# Antibody substitutions against a Thiocapsa Tat pathway signal sequence domain protein

The target is the Tat pathway signal sequence domain protein from Thiocapsa: MNHRNLMQALLLLSIGTFTGIGSAQEIKLELNKMEPQPETKACRAYLVFDNSAGPAIEALQLDLILFDQAGVIVRRLAVDTAPLRAAKTTVKLFDIPVLDCADIRRILINEVLECRDAEGPQTDCIERLTLSTRAETQLVK

The starting antibody Fv, numbered sequentially along each chain, is: VH: QVQLVQSGAEVKKPGSSVKVSCKASGGTFSDYSIHWVRQAPGQGLEWIGRIRPINDYTNYNQKFKGRATITADKSTSTAYMELSSLRSEDTAVYYCARWIEPTDLAGDYWGQGTLVTVSS VL: QIQLTQSPSSLSASVGDRVTITCSASSSDITIYWYQQKPGKAPKAWIYYTKYLESGVPSRFSGSGSGTDYTLTISSLQPEDFATYYCQQRFGSPYTFGGGTKVEIK

Folding the sequences together gives this model.
Amino acid sequence: MNHRNLMQALLLLSIGTFTGIGSAQEIKLELNKMEPQPETKACRAYLVFDNSAGPAIEALQLDLILFDQAGVIVRRLAVDTAPLRAAKTTVKLFDIPVLDCADIRRILINEVLECRDAEGPQTDCIERLTLSTRAETQLVK
Amino acid sequence: QVQLVQSGAEVKKPGSSVKVSCKASGGTFSDYSIHWVRQAPGQGLEWIGRIRPINDYTNYNQKFKGRATITADKSTSTAYMELSSLRSEDTAVYYCARWIEPTDLAGDYWGQGTLVTVSS
Amino acid sequence: QIQLTQSPSSLSASVGDRVTITCSASSSDITIYWYQQKPGKAPKAWIYYTKYLESGVPSRFSGSGSGTDYTLTISSLQPEDFATYYCQQRFGSPYTFGGGTKVEIK
Repeated sequence: MNHRNLMQALLLLSIGTFTGIGSAQEIKLELNKMEPQPETKACRAYLVFDNSAGPAIEALQLDLILFDQAGVIVRRLAVDTAPLRAAKTTVKLFDIPVLDCADIRRILINEVLECRDAEGPQTDCIERLTLSTRAETQLVK
Repeated sequence: QVQLVQSGAEVKKPGSSVKVSCKASGGTFSDYSIHWVRQAPGQGLEWIGRIRPINDYTNYNQKFKGRATITADKSTSTAYMELSSLRSEDTAVYYCARWIEPTDLAGDYWGQGTLVTVSS
Repeated sequence: QIQLTQSPSSLSASVGDRVTITCSASSSDITIYWYQQKPGKAPKAWIYYTKYLESGVPSRFSGSGSGTDYTLTISSLQPEDFATYYCQQRFGSPYTFGGGTKVEIK
């Protein structure tokens, strides 16, 4: 009965003494929903940014490539998603004009065109992004 | 409806500075960029730079970096563009503009333009 | 910086003619915006995201293109279409305009 407890204690010690921390500057980006806008015929995307781990983000411009259900590129947009305050979750909405939400299979973050945080210009912001989706539309980098 | 109203025409001497204002009404001022563009007589359009008033983030065409300064006053919903060390080739109509963006589908809006004449 | 080359620089056409203006970009797969400008006036937004007409733009106008080559087409030229047309990119800083195409009515 004591062998399982001894092995669990050894595993906890190993993890506690050698593991590095995860990204301290991680930005979690969730595509939360895609909502048709009948009045404007736009598709509204709801982006949830969790900036709990890193500094305030003063500029974050994303190169977004949108693919249809056949996997064909139908739109490429430069989207400004800043500012993002430190220690805060922020919702950013953007409308995709004259495109049905159901026609958008995938959104690729192809590149980060501009990134600045409280420490100035940054070159690693694509690596800071951790992506997820609650929509049928895929969000990838 | 978004409206952009600019300050009046100016006549300047070489070596001086000019500051053009752009007052926005309608819609939200602080969340969207205000752009500055110029057009010399008989010439095309040239982007100078932009400001996002919510955090005063600015981005400049390198041609004007060091001479152009773009600012905003959120309390008056007014953007400013100052150009220093003026030369005769800076004679142009200067426009402020708000452009359609994925986060701003209200449309493109342009100020009426401000003629700046640089002559001795 | 991304260069936009418009062609032709000017053209003259009759009412009812089909007119095509081209804009060649030095970078691939960006989106293009089109402006109409009449003498003494600010530019007016005309086409956004390469192919979508601004509100109030007549359906005789269309935009298309992909890769590096983009067009603005007027299917049946009207007297009120006399203007200069500019293409623009908003993808890479500095944002740039084409040199313009002046459309004159014969």

All structures and binding outcomes here are computed predictions, not laboratory measurements.

## The face around target R76 and D80

What does light-chain F91M do in CDR-L3? It gives a predicted gain and becomes the incumbent, the best design so far and the basis for the next mutant. Phenylalanine rests against target D63, R76, A78 and L113, while methionine meets D63, R76 and L77. Hydrogen bonds also appear from light-chain T31 to the target R76 backbone and from light-chain Y95 to target Q61. A flexible side chain may let its neighbours settle closer than a rigid ring does.

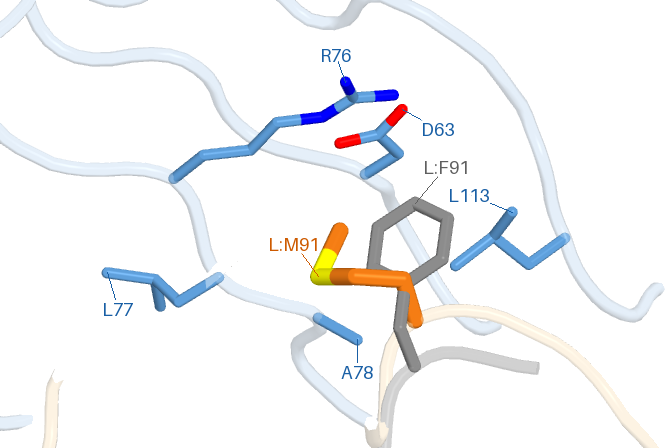
Light-chain F91M is shown with the old side chain gray, the new one orange, and target D63, R76, L77, A78 and L113 blue. Here and below, any dashes link polar atoms that lie close in one sampled model; a bond that most other predictions lack is treated as absent in the text.

How do heavy-chain R52I in CDR-H2 and D104N in CDR-H3 fare together? The predicted loss is large. In the incumbent, heavy-chain R52 forms a salt bridge with target D80, while D104 has no lasting contact. The mutant cannot be placed reliably on the target. Losing the charge pair is a plausible cause, though neither substitution is tested alone.

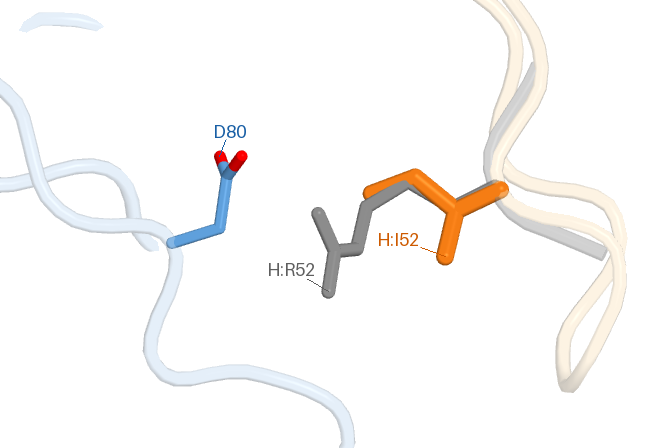
Heavy-chain R52I is overlaid on the incumbent's pose beside target D80.

What follows from heavy-chain P102F in CDR-H3? The predicted effect is strongly negative. Proline nestles against target L77, V79 and F94, and its backbone hydrogen-bonds to that of target D95. No dependable complex emerges with phenylalanine, which suggests that this greasy patch needs proline's compact shape or the loop geometry it imposes.

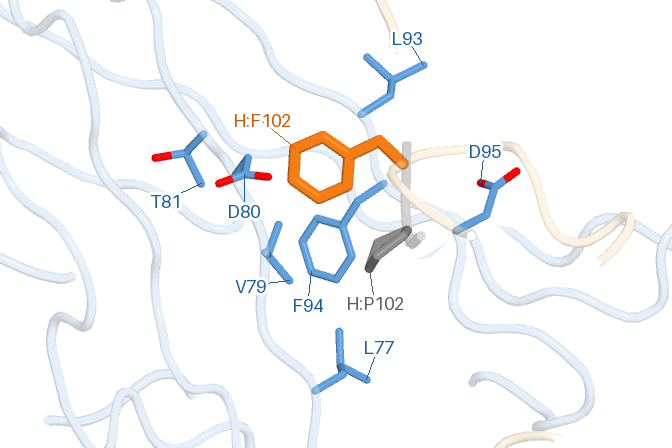
Heavy-chain P102F is overlaid on the incumbent's pose near target L77, V79, F94 and D95.

Does light-chain S93Y in CDR-L3 make a difference? It is predicted to be harmful. Serine only grazes target E114, and tyrosine merely brushes Q61, D80 and E114. Target E114 gains a hydrogen bond from heavy-chain N59 but loses its salt bridge with heavy-chain R50, and light-chain M91 leaves target D63. The ring seems to disturb its neighbours for little return.

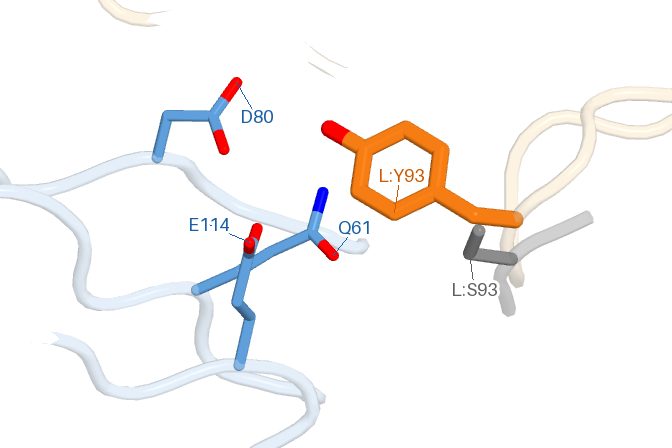
Light-chain S93Y appears with target Q61, D80 and E114.

## Target V98 and the strand from R75 to D80

What happens with light-chain Y52Q in CDR-L2? It is predicted to be harmless but no improvement, so the incumbent stays. Both side chains lie against target V98, so that contact apparently needs no aromatic ring.

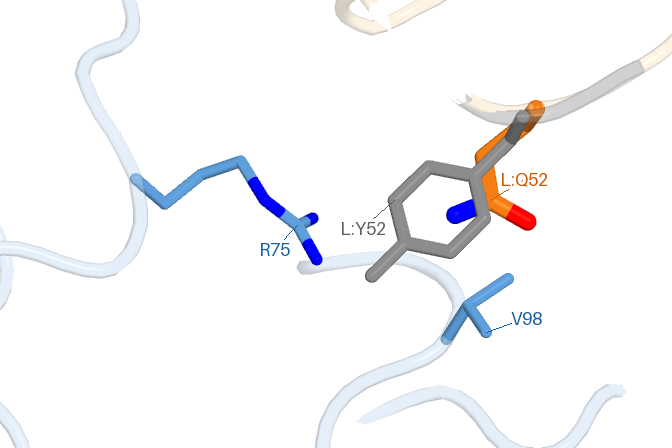
Light-chain Y52Q is drawn beside target R75 and V98.

What comes of pairing light-chain D29S in CDR-L1 with M91W in CDR-L3? A large predicted loss results. Where aspartate skims target R76, serine sits against it and makes a backbone hydrogen bond. Tryptophan keeps target D63 and R76 but trades L77 for A78 and L113, echoing the original phenylalanine, and light-chain Y52 gains target R75. These added contacts do not explain the loss. A bulky ring may again fit poorly, but the serine could also contribute.

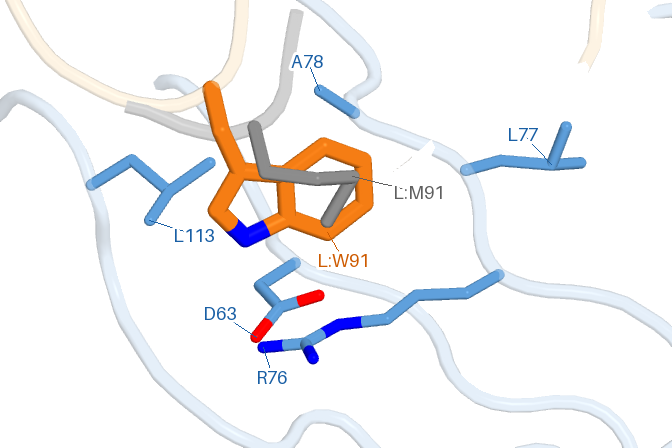
Light-chain M91W is shown among target D63, R76, L77, A78 and L113.

How does heavy-chain R52H fare alongside light-chain I30D in CDR-L1? The pair is predicted to be very harmful. Histidine is shorter than arginine and mostly neutral, making it an unlikely replacement in the salt bridge to target D80. The isoleucine has only a glancing contact with target R76. With no trustworthy placement for the mutant, its contacts are unknown, and either substitution could be responsible.

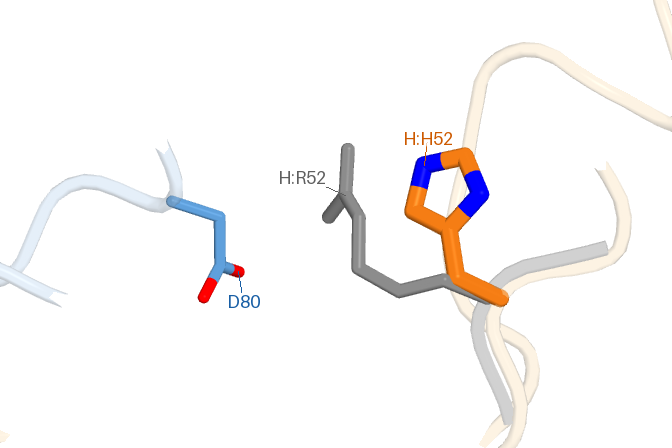
Heavy-chain R52H is superimposed on the incumbent's pose near target D80.

What is the effect of light-chain T31Y in CDR-L1? It brings a large predicted loss. Threonine hydrogen-bonds to the backbone of target R76, whereas tyrosine leans on R75 and L77 instead. The strand's exposed backbone seems better served by a short polar partner than by extra bulk.

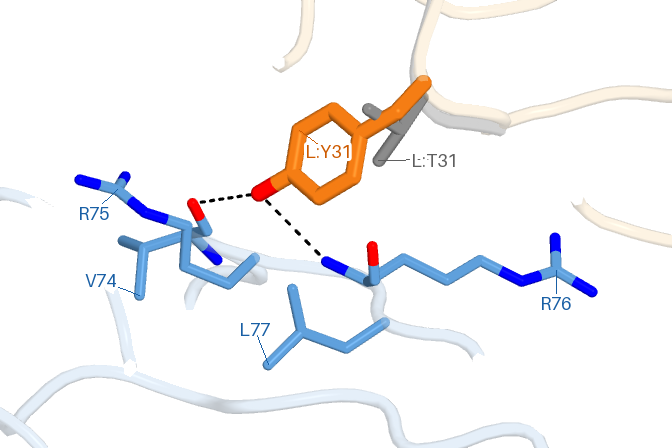
Light-chain T31Y appears alongside target V74, R75, R76 and L77.

## Around target Q61 and the stretch from F94 to V98

What if heavy-chain Y57I in CDR-H2 accompanies heavy-chain P102S? The predicted effect is sharply negative. Tyrosine covers target A59, E114 and R116 and hydrogen-bonds to E114, while proline occupies the L77, V79 and F94 patch. Isoleucine lacks the hydroxyl, and serine offers little nonpolar surface. Either could matter, but the mutant's modelled arrangement is too uncertain to tell.

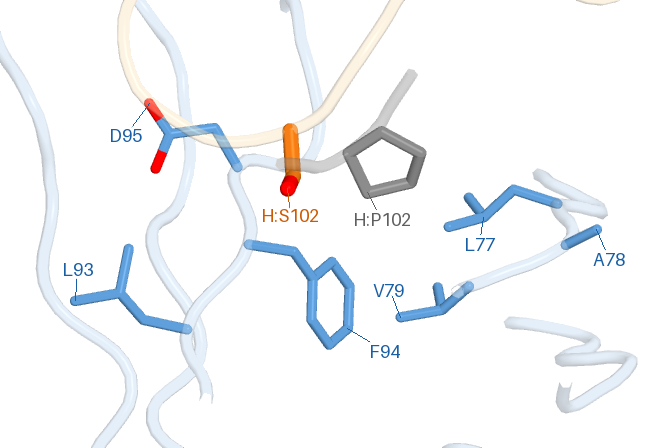
Heavy-chain P102S is drawn with target L77, V79, F94 and D95.

How does the design respond to light-chain Y95P in CDR-L3? It suffers a large predicted loss. Tyrosine's hydrogen bond to target Q61 disappears and proline finds no stable contact, although light-chain Y52 picks up target R75. Besides removing a polar anchor, proline may distort the loop.

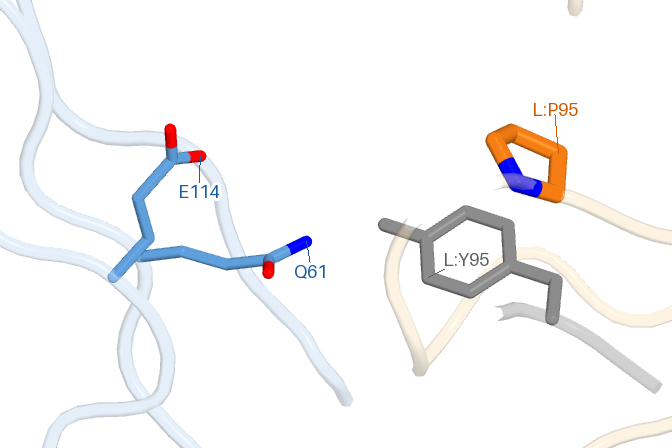
Light-chain Y95P is shown near target Q61 and E114.

Where does light-chain Y52L in CDR-L2 lead? It is predicted to be helpful and joins F91M in the incumbent. Leucine keeps tyrosine's contact with target V98 and adds P97, while heavy-chain N55 slips away from target P83. A branched aliphatic side chain probably matches P97 and V98 better than tyrosine or glutamine does.

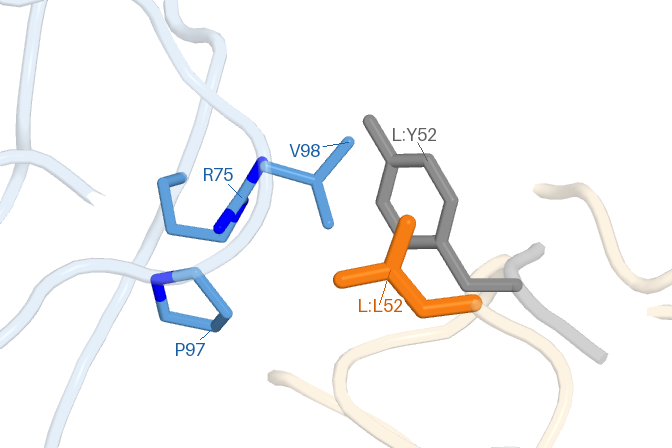
Light-chain Y52L appears beside target R75, P97 and V98.

What do heavy-chain T103A in CDR-H3 and light-chain I30Q in CDR-L1 do together? Their predicted effect is positive, and both enter the incumbent. Threonine only brushes target L93 and F94, whereas alanine settles against F94. Glutamine gives up isoleucine's faint contact with target R76. The smaller residue may allow a closer approach and the polar one may suit solvent exposure, but their contributions cannot be separated.

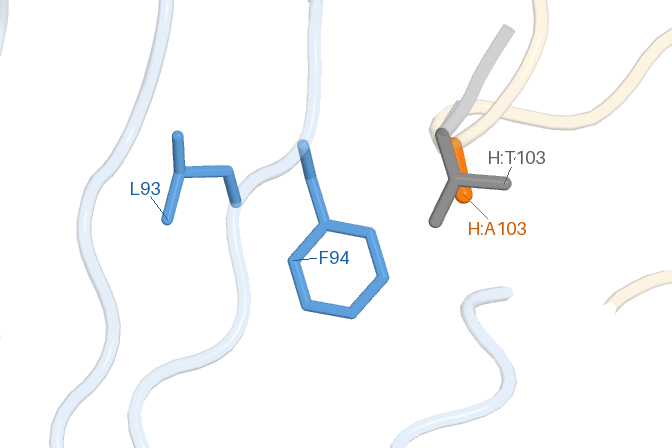
Heavy-chain T103A is drawn next to target L93 and F94.

## The target acids D80 and E114 and the patch at P97

What does heavy-chain R50S in CDR-H2 bring? The outcome is a large predicted loss. Arginine forms salt bridges with target D80 and E114, and serine reaches neither. Heavy-chain N59 also loses its hydrogen bond to target E114, light-chain Y95 its bond to target Q61, and light-chain M91 its contact with target L77. The long, positive side chain appears to steady a network spanning both antibody chains.

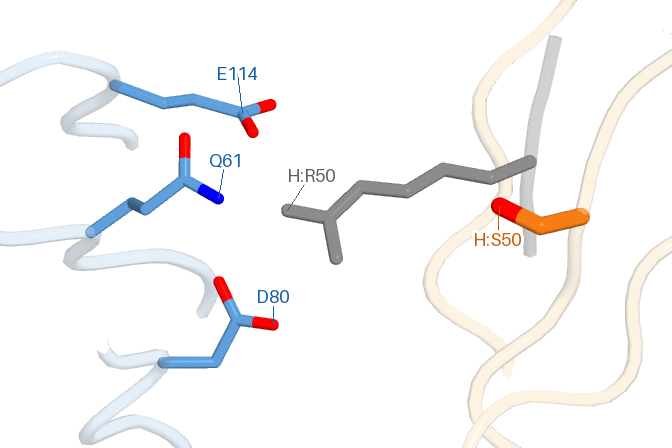
Heavy-chain R50S is shown with target Q61, D80 and E114.

How does heavy-chain R52K combine with light-chain Y49L in CDR-L2? This mutant is predicted to be harmful. Lysine preserves the salt bridge to target D80 and adds a hydrogen bond to the A82 backbone. Leucine keeps tyrosine's contacts with target R75 and P97 but loses L77, as does light-chain M91. Poorer coverage of target L77 may be the cost, though the lysine cannot be cleared.

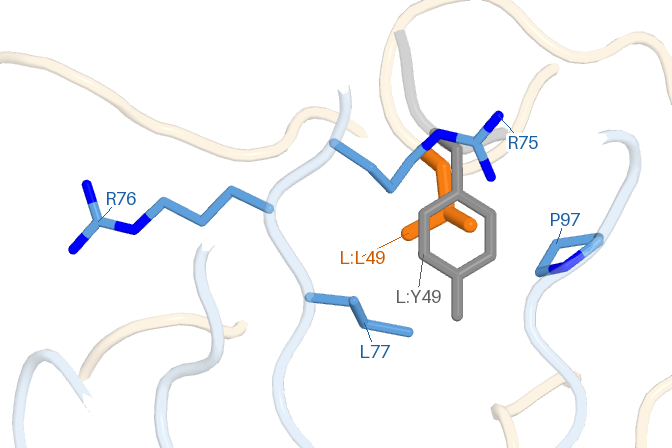
Light-chain Y49L appears among target R75, R76, L77 and P97.

What results from light-chain L52T with light-chain Y95V? The predicted effect is negative, and the incumbent stands. Threonine retains only a light touch on target V98 where leucine covers P97 and V98, and valine cannot make tyrosine's hydrogen bond to target Q61. Light-chain M91 gains target L113, but light-chain framework residue Y48 loses target P97. Both substitutions plausibly contribute.

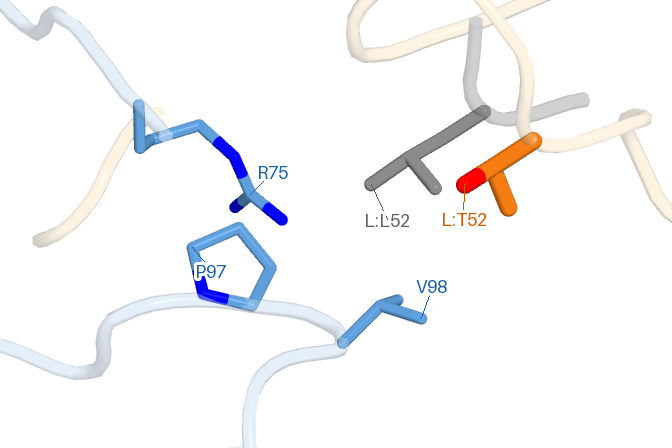
Light-chain L52T is drawn near target R75, P97 and V98.

## The whole interface

The best design carries light-chain I30Q, Y52L and F91M with heavy-chain T103A, for a large predicted gain over the start and a confidently modelled interface.

Its sequence is: VH: QVQLVQSGAEVKKPGSSVKVSCKASGGTFSDYSIHWVRQAPGQGLEWIGRIRPINDYTNYNQKFKGRATITADKSTSTAYMELSSLRSEDTAVYYCARWIEPADLAGDYWGQGTLVTVSS VL: QIQLTQSPSSLSASVGDRVTITCSASSSDQTIYWYQQKPGKAPKAWIYYTKLLESGVPSRFSGSGSGTDYTLTISSLQPEDFATYYCQQRMGSPYTFGGGTKVEIK

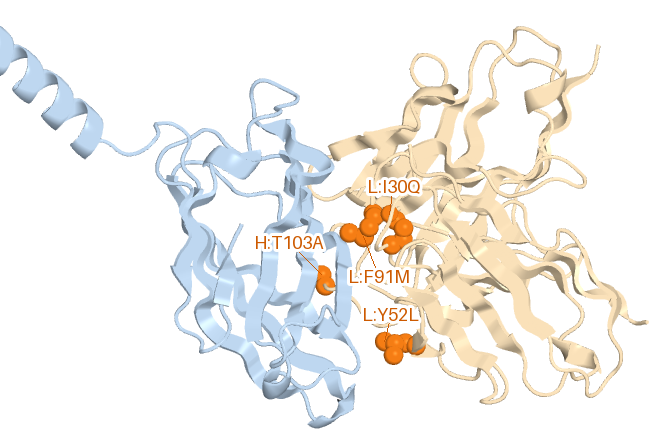
The final complex shows the target in pale blue and the binder in pale orange, with side chains that differ from the start as orange spheres.

On the heavy chain, the predictions favor arginines at 50 and 52 facing target D80, with R50 also reaching target E114 and Y57 hydrogen-bonding to it. The nonpolar patch around target F94 suits compact residues: proline at heavy-chain 102 and alanine at 103, the latter supported only together with light-chain Q30.

On the light chain, they favor flexible methionine at 91, leucine at 52 against target P97 and V98, and probably tyrosine at 49 over target L77. Light-chain T31 and Y95 supply hydrogen bonds worth keeping, to the target's R76 backbone and Q61 respectively.

The predictions argue against removing those positive charges or hydrogen-bonding groups, and against aromatic rings at heavy-chain 102 or light-chain 31, 91 and 93.